# Changing a minibinder against an LprI family protein

The target is a lysozyme inhibitor LprI family protein, or possibly one domain of it, from an unclassified Shinella.

Target sequence: MNRLLISFSFLILLLGQPAIGQGASEEERNCIDRSGGVTSEMLKCVTLSYQTADASLNKVWLELSPKLDSFQKKAFREAQRDWISFRDTTCAAEAVLQPGSFASVALIDCKARLTSERLRWFESAQPG

Starting 88-residue minibinder: MDEEVRAFLRSVLEELAEWYEILLEYAQRSGNERAARLLQQVKQLADIARRLLKDPESMTAAEYAAFLAQVQSMRRAVLFLDDDEDDE

This is the structural model for those sequences.
Amino acid sequence: MNRLLISFSFLILLLGQPAIGQGASEEERNCIDRSGGVTSEMLKCVTLSYQTADASLNKVWLELSPKLDSFQKKAFREAQRDWISFRDTTCAAEAVLQPGSFASVALIDCKARLTSERLRWFESAQPG
Amino acid sequence: MDEEVRAFLRSVLEELAEWYEILLEYAQRSGNERAARLLQQVKQLADIARRLLKDPESMTAAEYAAFLAQVQSMRRAVLFLDDDEDDE
């Protein structure tokens, strides 16, 4: 009896562990902290975080692309196509490490995190 | 509605306005049906975003998720817009 209760308590506590949301943004971490470990609320948090990162990356591209010639634009589009594929497969691999419904949260959290990291690469690659 | 969500929806409207200008220019020089479809989608997404800002209860969670997926699909279409010209 005591071992079973301890196991359920540890599982519940692990649902809110910092491993999800730690690398994406402070706003995402705060949102997840407020979720109380409820999966549907965590999914809302990581979805908003991913949407925001995705929008920021697209905006940086739209600011960069008019400064590039045709050859440079094509090079950046191909790099981005390969990166999107890499992100999606990498995050799918991370997600399969999580049990049940947390796989969906982990998938989107990973995409938010990697997209935020990619944004920094774009910002550094801008011509002066 | 959460202020974070409101700020996000306002930023989506800003994205849609910018995409509309880009797609309008693309439609004028290409004349293809894909450009016309993308312009129509931008108008529809803008109407949805404005409705959500006025009345957050106007959509179910499933409808909101579909809206978000369409916004992401549009970001991809804009990112790779010039792919169509590479095939010409």

The site lies on target helices and mixes charged, polar and hydrophobic side chains. The binder faces it with its first and third helices. All structures, and all judgments of whether a change helps, harms or preserves binding, are computed rather than measured.

Each round changes binder residues in the incumbent, the best design so far, and only improvements carry forward.

## Round 1: p.Glu4Lys and p.Ile22Thr

Problem: In helix 1, Glu4 forms a salt bridge with target Arg34, and Ile22 rests against target Leu62. Is binding impaired by p.Glu4Lys with p.Ile22Thr?

Solution: Yes, predicted binding is severely impaired, and the binder cannot be placed reliably. Charge repulsion and lost hydrophobic contact are plausible causes, but cannot be separated.

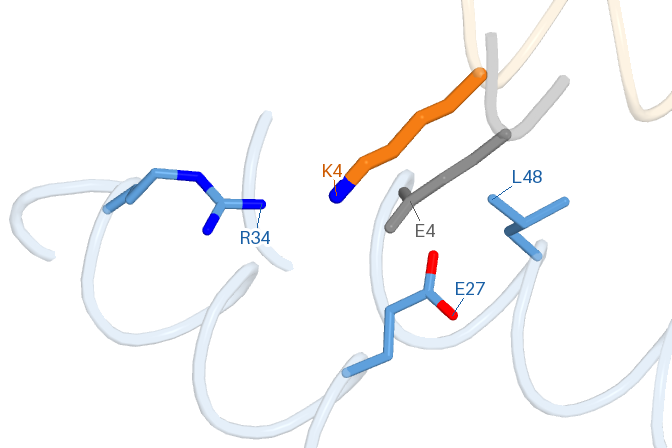
p.Glu4Lys near target Glu27, Arg34 and Leu48, with the old side chain gray, the new orange and target residues blue. Throughout, dashed lines are the polar contacts of just the one model drawn; the description keeps to bonds found in a majority of the models.

## Round 2: p.Glu18Tyr

Problem: Glu18, in helix 1, grazes target Leu62. Does the p.Glu18Tyr variant hold on as well as before?

Solution: No, its predicted hold is far weaker. Tyr18 settles against Leu62 while binder Leu79 loses target Gln80, which hardly explains so large a drop.

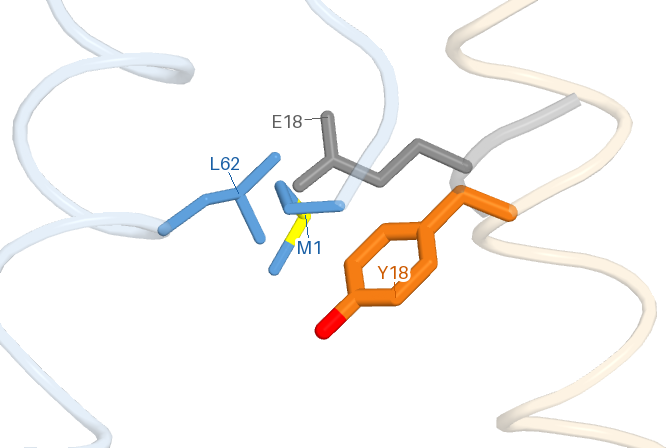
p.Glu18Tyr with target Met1 and Leu62.

## Round 3: p.Val78Met

Problem: Val78, in helix 3, leans on target Leu62. May I ask whether p.Val78Met reduces the binder's hold?

Solution: No, the modelled hold becomes firmer, making this the incumbent. Met78 only brushes target Asn58, Trp61 and Leu62, but binder Asp82 gains a salt bridge to target Lys73, so the benefit may be indirect.

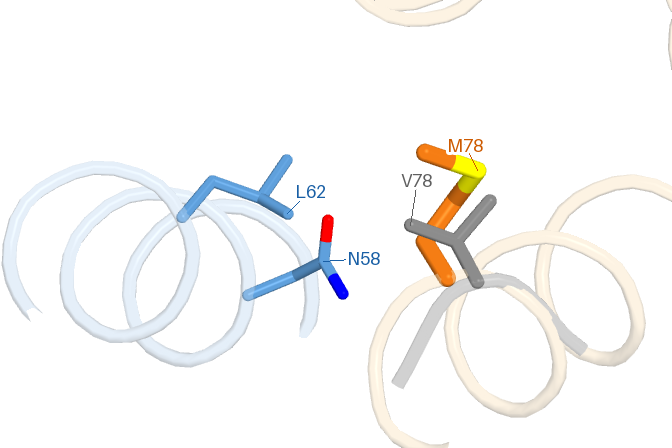
p.Val78Met with target Asn58 and Leu62.

## Round 4: p.Trp19Tyr and p.Leu79Phe

Problem: Trp19 (helix 1) hydrogen-bonds to target Asn58, and Leu79 (helix 3) contacts target Trp61 and Gln80. What verdict would you give p.Trp19Tyr with p.Leu79Phe?

Solution: Favourable; predicted binding rises, and both join the incumbent. Tyr19 keeps the hydrogen bond and adds target Leu62, while Phe79 adds target Arg77 and Phe122. The phenyl ring may fill this aromatic patch better, though neither change is tested alone.

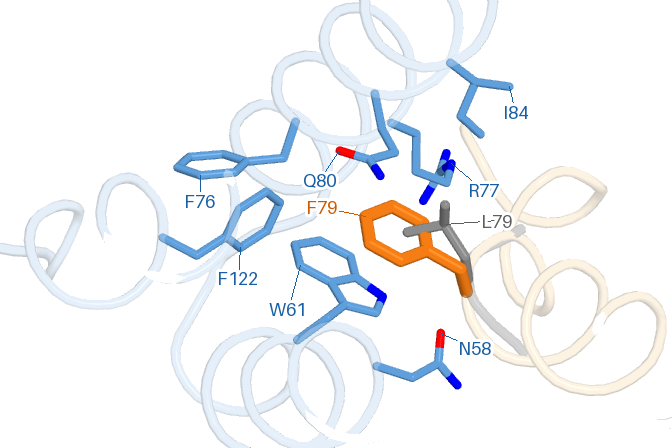
p.Leu79Phe amid target Trp61, Arg77, Gln80 and Phe122.

## Round 5: p.Phe8His

Problem: Phe8, in helix 1, lies against target Leu48 and Gln51. I'm curious: does p.Phe8His leave the target more firmly bound?

Solution: No, about as firmly in the prediction, so Phe8 stays. Histidine keeps both contacts, suggesting that a smaller, more polar ring suffices.

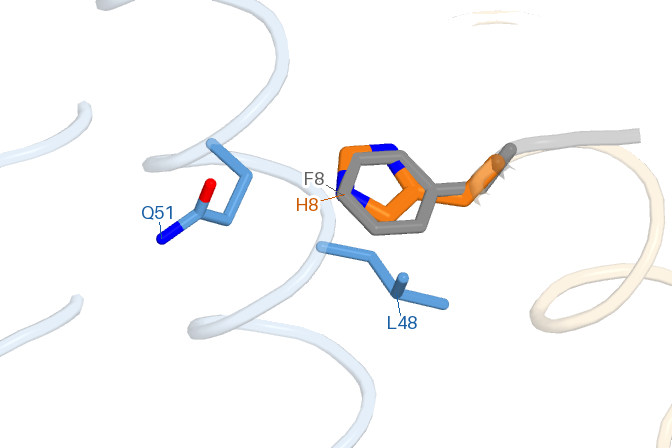
p.Phe8His beside target Leu48 and Gln51.

## Round 6: p.Asp86Glu

Problem: Asp86, in the terminal loop, forms a salt bridge with target Arg77. Is binding impaired by p.Asp86Glu?

Solution: No, predicted binding is preserved. Glu86 skims target Ser70, and Arg77 trades binder Asp83 and Asp86 for Asp82. Neighbouring acids may cover for one another.

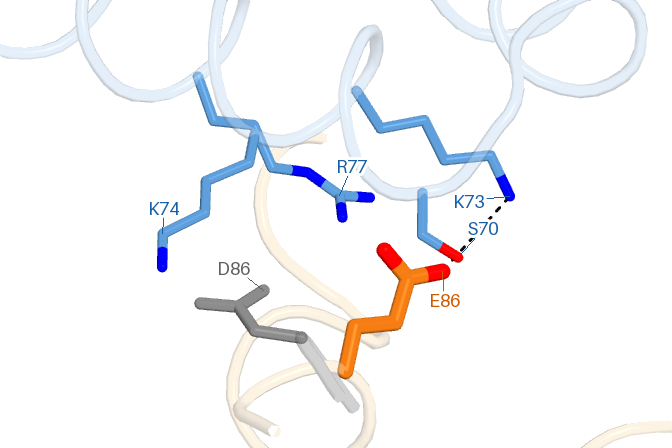
p.Asp86Glu with target Ser70, Lys73, Lys74 and Arg77.

## Round 7: p.Arg75Trp and p.Arg76Phe

Problem: In helix 3, Arg75 pairs with target Asp54 and hydrogen-bonds to Gln51 and Asn58, while binder Arg76 sits near the like-charged target Arg87. With p.Arg75Trp and p.Arg76Phe, does the binder hold on as well?

Solution: No, it is predicted to hold far less well. Trp75 covers target Asp54, Ala55 and Asn58, and Phe76 reaches target Ile84. Packing probably cannot replace Arg75's polar bonds, although either change could contribute.

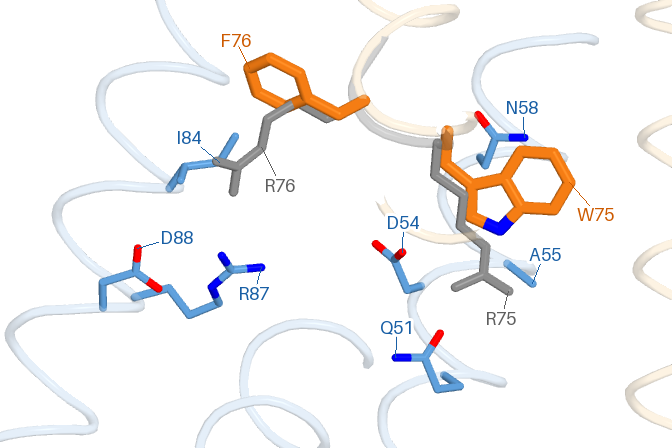
p.Arg75Trp and p.Arg76Phe with target Gln51, Asp54, Asn58, Ile84 and Arg87.

## Round 8: p.Phe8Asp and p.Phe79Tyr

Problem: Phe8 touches target Leu48 and Gln51; Phe79 nestles among target Trp61, Arg77, Gln80 and Phe122. If I may ask, do p.Phe8Asp and p.Phe79Tyr reduce the hold?

Solution: No, the computed hold is essentially unaffected. Asp8 keeps both neighbours and hydrogen-bonds to Gln51. Tyr79 leaves Arg77 and Phe122 but hydrogen-bonds to target Asn58 and Gln80, perhaps an even trade.

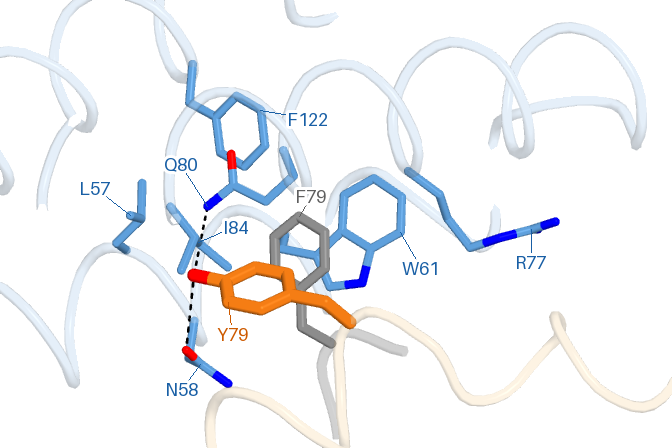
p.Phe79Tyr with target Asn58, Trp61, Gln80, Ile84 and Phe122.

## Round 9: p.Asp82Glu

Problem: Asp82, in helix 3, pairs with target Lys73. What is your verdict on p.Asp82Glu?

Solution: Neutral; predicted binding is flat. Glu82 keeps the salt bridge, presumably because the flexible lysine accommodates a longer acid.

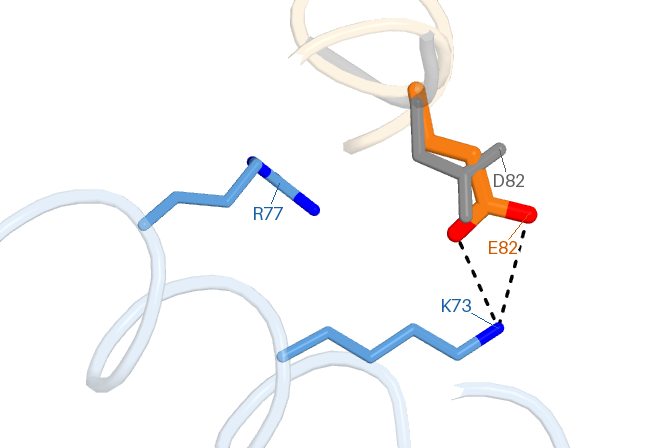
p.Asp82Glu beside target Lys73 and Arg77.

## Round 10: p.Phe79Tyr and p.Phe80Asp

Problem: Phe79 occupies the target's Trp61 patch, and neighbouring Phe80 lies across target Arg77, Gln80, Arg81 and Ile84. I would welcome your insight: do p.Phe79Tyr and p.Phe80Asp secure the target more firmly?

Solution: No, far less firmly, by prediction. Tyr79 retains the packing, but Asp80 scarcely reaches the two arginines. Since Tyr79 is tolerated in round 8, losing Phe80's broad hydrophobic face is the likelier cause.

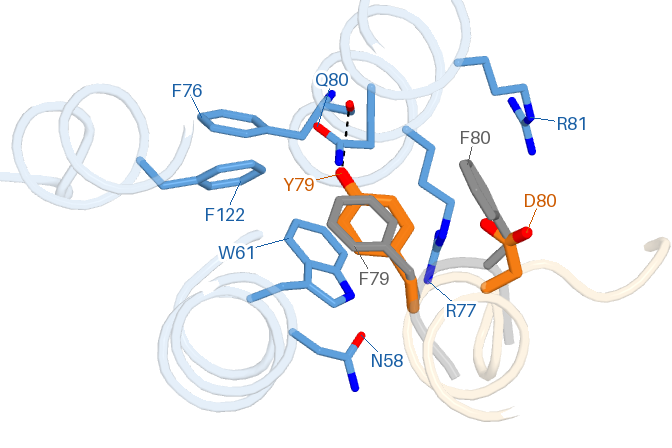
p.Phe79Tyr and p.Phe80Asp with target Trp61, Arg77, Gln80, Arg81 and Phe122.

## Round 11: p.Ile22Val and p.Glu88Arg

Problem: Ile22 contacts target Leu62, while the binder's terminal Glu88 has no lasting partner. Is binding impaired by p.Ile22Val with p.Glu88Arg?

Solution: No, modelled binding is preserved. Neither new residue engages the target consistently, so Ile22's contact appears dispensable in this incumbent.

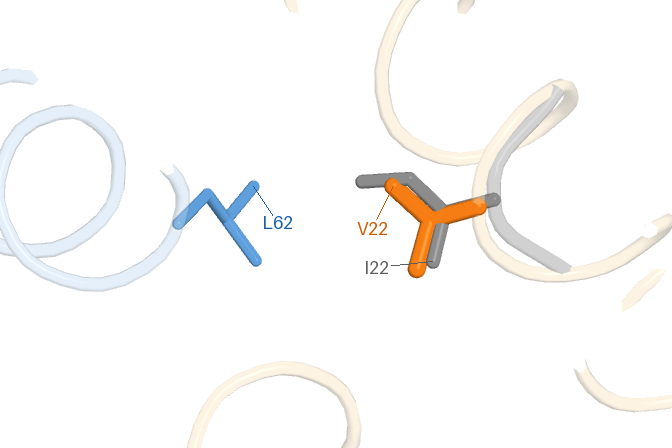
p.Ile22Val with target Leu62.

## Round 12: p.Leu68Ala

Problem: Leu68, in helix 3, meets target Gln51 through packing and a backbone hydrogen bond. Does the p.Leu68Ala variant still hold on as well?

Solution: No, its predicted hold is weaker. Ala68 keeps both interactions, so the contacts offer no clear explanation; leucine's bulk may support local packing.

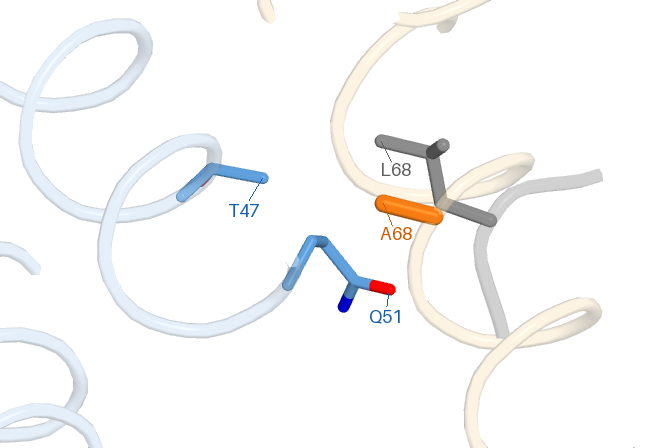
p.Leu68Ala near target Thr47 and Gln51.

## Round 13: p.Gln72Trp and p.Arg76Tyr

Problem: Gln72, in helix 3, touches target Tyr50 and hydrogen-bonds to Gln51; binder Arg76 lies near target Arg87. Might I ask whether p.Gln72Trp with p.Arg76Tyr reduces the hold?

Solution: Yes, the computed hold is reduced. Trp72 packs without the hydrogen bond, and Tyr76 meets target Ile84. Bulky rings may suit this polar stretch poorly, though the responsible change is uncertain.

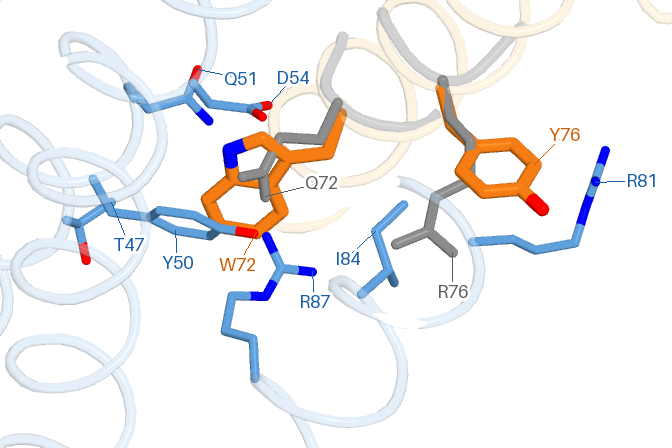
p.Gln72Trp and p.Arg76Tyr with target Tyr50, Gln51, Ile84 and Arg87.

## Round 14: p.Tyr19Met and p.Gln72Thr

Problem: Tyr19 engages target Asn58 and Leu62, and Gln72 engages target Tyr50 and Gln51. How would you judge p.Tyr19Met with p.Gln72Thr?

Solution: Neutral; expected binding stays level. Met19 merely grazes Asn58, while Thr72 retains a hydrogen bond to Gln51. New contacts, including binder Met78 against target Leu62, may compensate.

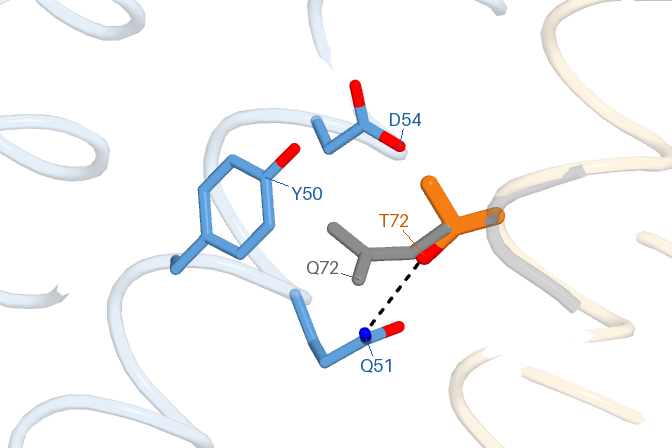
p.Gln72Thr with target Tyr50, Gln51 and Asp54.

## Round 15: p.Glu4Asp and p.Phe79Glu

Problem: Glu4 pairs with target Arg34, and Phe79 sits against target Trp61 and Phe122. I wonder, do p.Glu4Asp and p.Phe79Glu give a firmer grip than the incumbent's?

Solution: No, the predicted grip is much weaker, and the binder shifts. Asp4 has no stable partner, and Glu79 makes only a backbone hydrogen bond to target Arg77. A carboxylate probably suits the aromatic patch badly.

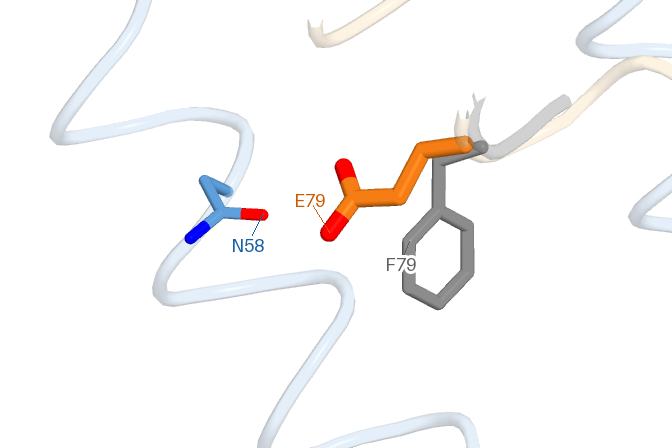
p.Phe79Glu with target Asn58, the old binder overlaid on the new pose.

## Round 16: p.Phe79Arg

Problem: Phe79 contacts target Trp61, Arg77, Gln80 and Phe122. Is binding impaired by p.Phe79Arg?

Solution: Yes, predicted binding falls steeply. Arg79 bonds to target Asp54 and Asn58 but keeps only Trp61 of the former neighbours. These polar bonds apparently cannot replace the ring's packing.

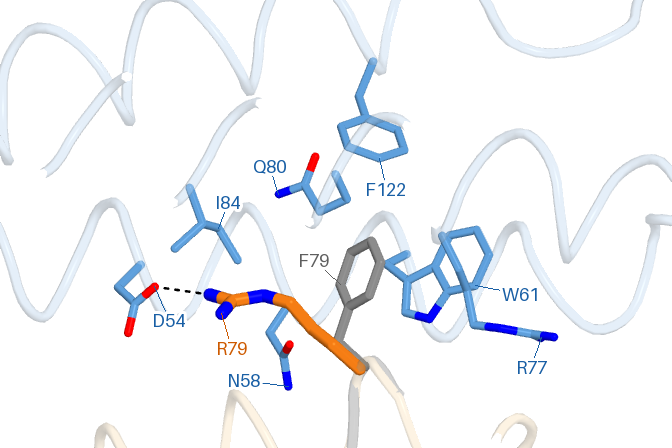
p.Phe79Arg with target Asp54, Asn58, Trp61 and Phe122.

## Round 17: p.Glu4Asp and p.Gln72Lys

Problem: Glu4 bridges to target Arg34, and Gln72 meets target Tyr50 and Gln51. With p.Glu4Asp and p.Gln72Lys, does the binder hold on as well?

Solution: Yes, about as well in the model. Asp4 keeps the bridge, which points to Glu79 as round 15's problem. Lys72 retains Tyr50, loses Gln51 and approaches target Lys111, suggesting that Gln72's hydrogen bond is optional.

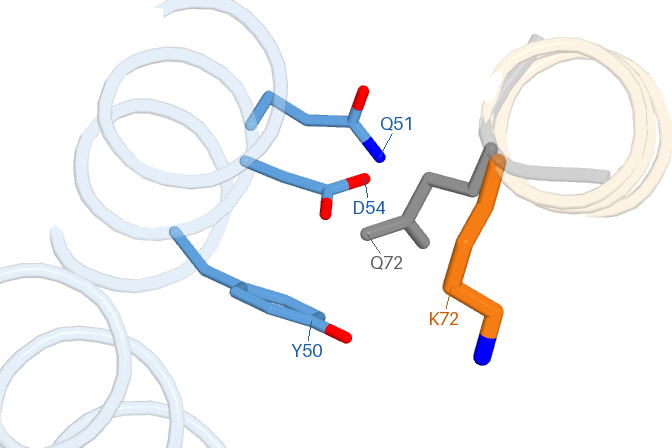
p.Gln72Lys with target Tyr50, Gln51 and Asp54.

## Round 18: p.Glu18Phe and p.Asp82Asn

Problem: In the incumbent, Glu18 and Asp82 form salt bridges with target Lys59 and Lys73, respectively. Forgive my asking, but do p.Glu18Phe and p.Asp82Asn reduce the hold?

Solution: No, the predicted hold is about the same. Phe18 rests on target Lys59 and Leu62, perhaps offsetting the lost bridges, while Asn82 brushes target Arg77. The contrast with Tyr18, tried on an earlier incumbent, remains unexplained.

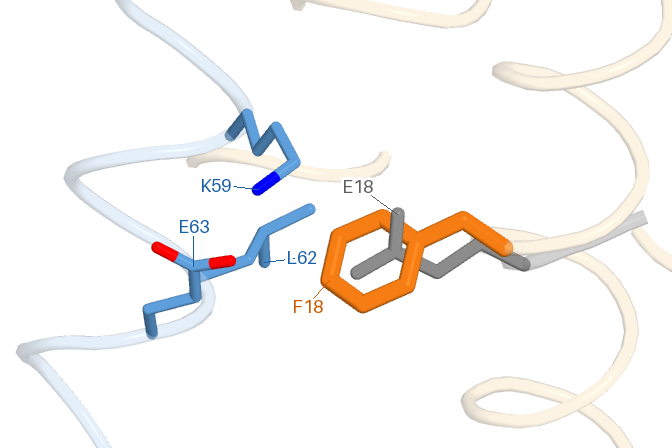
p.Glu18Phe with target Lys59, Leu62 and Glu63.

## The resulting design

The best design carries p.Trp19Tyr, p.Val78Met and p.Leu79Phe. It is predicted to bind far better than the start, with a confidently modelled interface.

Final sequence: MDEEVRAFLRSVLEELAEYYEILLEYAQRSGNERAARLLQQVKQLADIARRLLKDPESMTAAEYAAFLAQVQSMRRAMFFLDDDEDDE

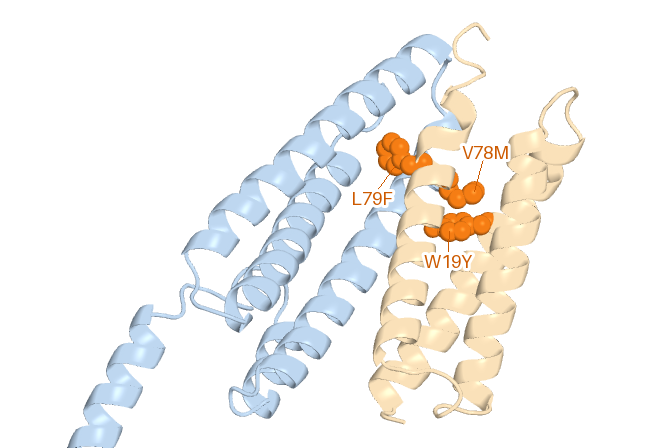
The final complex, with the target pale blue, the binder pale orange and changed side chains as orange spheres.

## What this target wants

The predictions favor an interface carried by binder helix 3: an aromatic ring at 79 against target Trp61, Phe80 across target Arg77 to Ile84, and Arg75 paired with target Asp54. They prefer methionine to valine at 78, and leucine to alanine at 68.

Binder Tyr19 adds contact with target Asn58 and Leu62, while acids at binder positions 4, 82, 83 and 86 meet the site's basic edges. Positions 8, 82 and 86 tolerate the alternatives tried, and 72 appears to accept several polar side chains.

The predictions argue against charge at 79 and against tyrosine at 18, at least in the starting design. From paired changes, they also disfavor aspartate at 80, Lys4 with Thr22, and aromatic rings at 76 together with 72 or 75.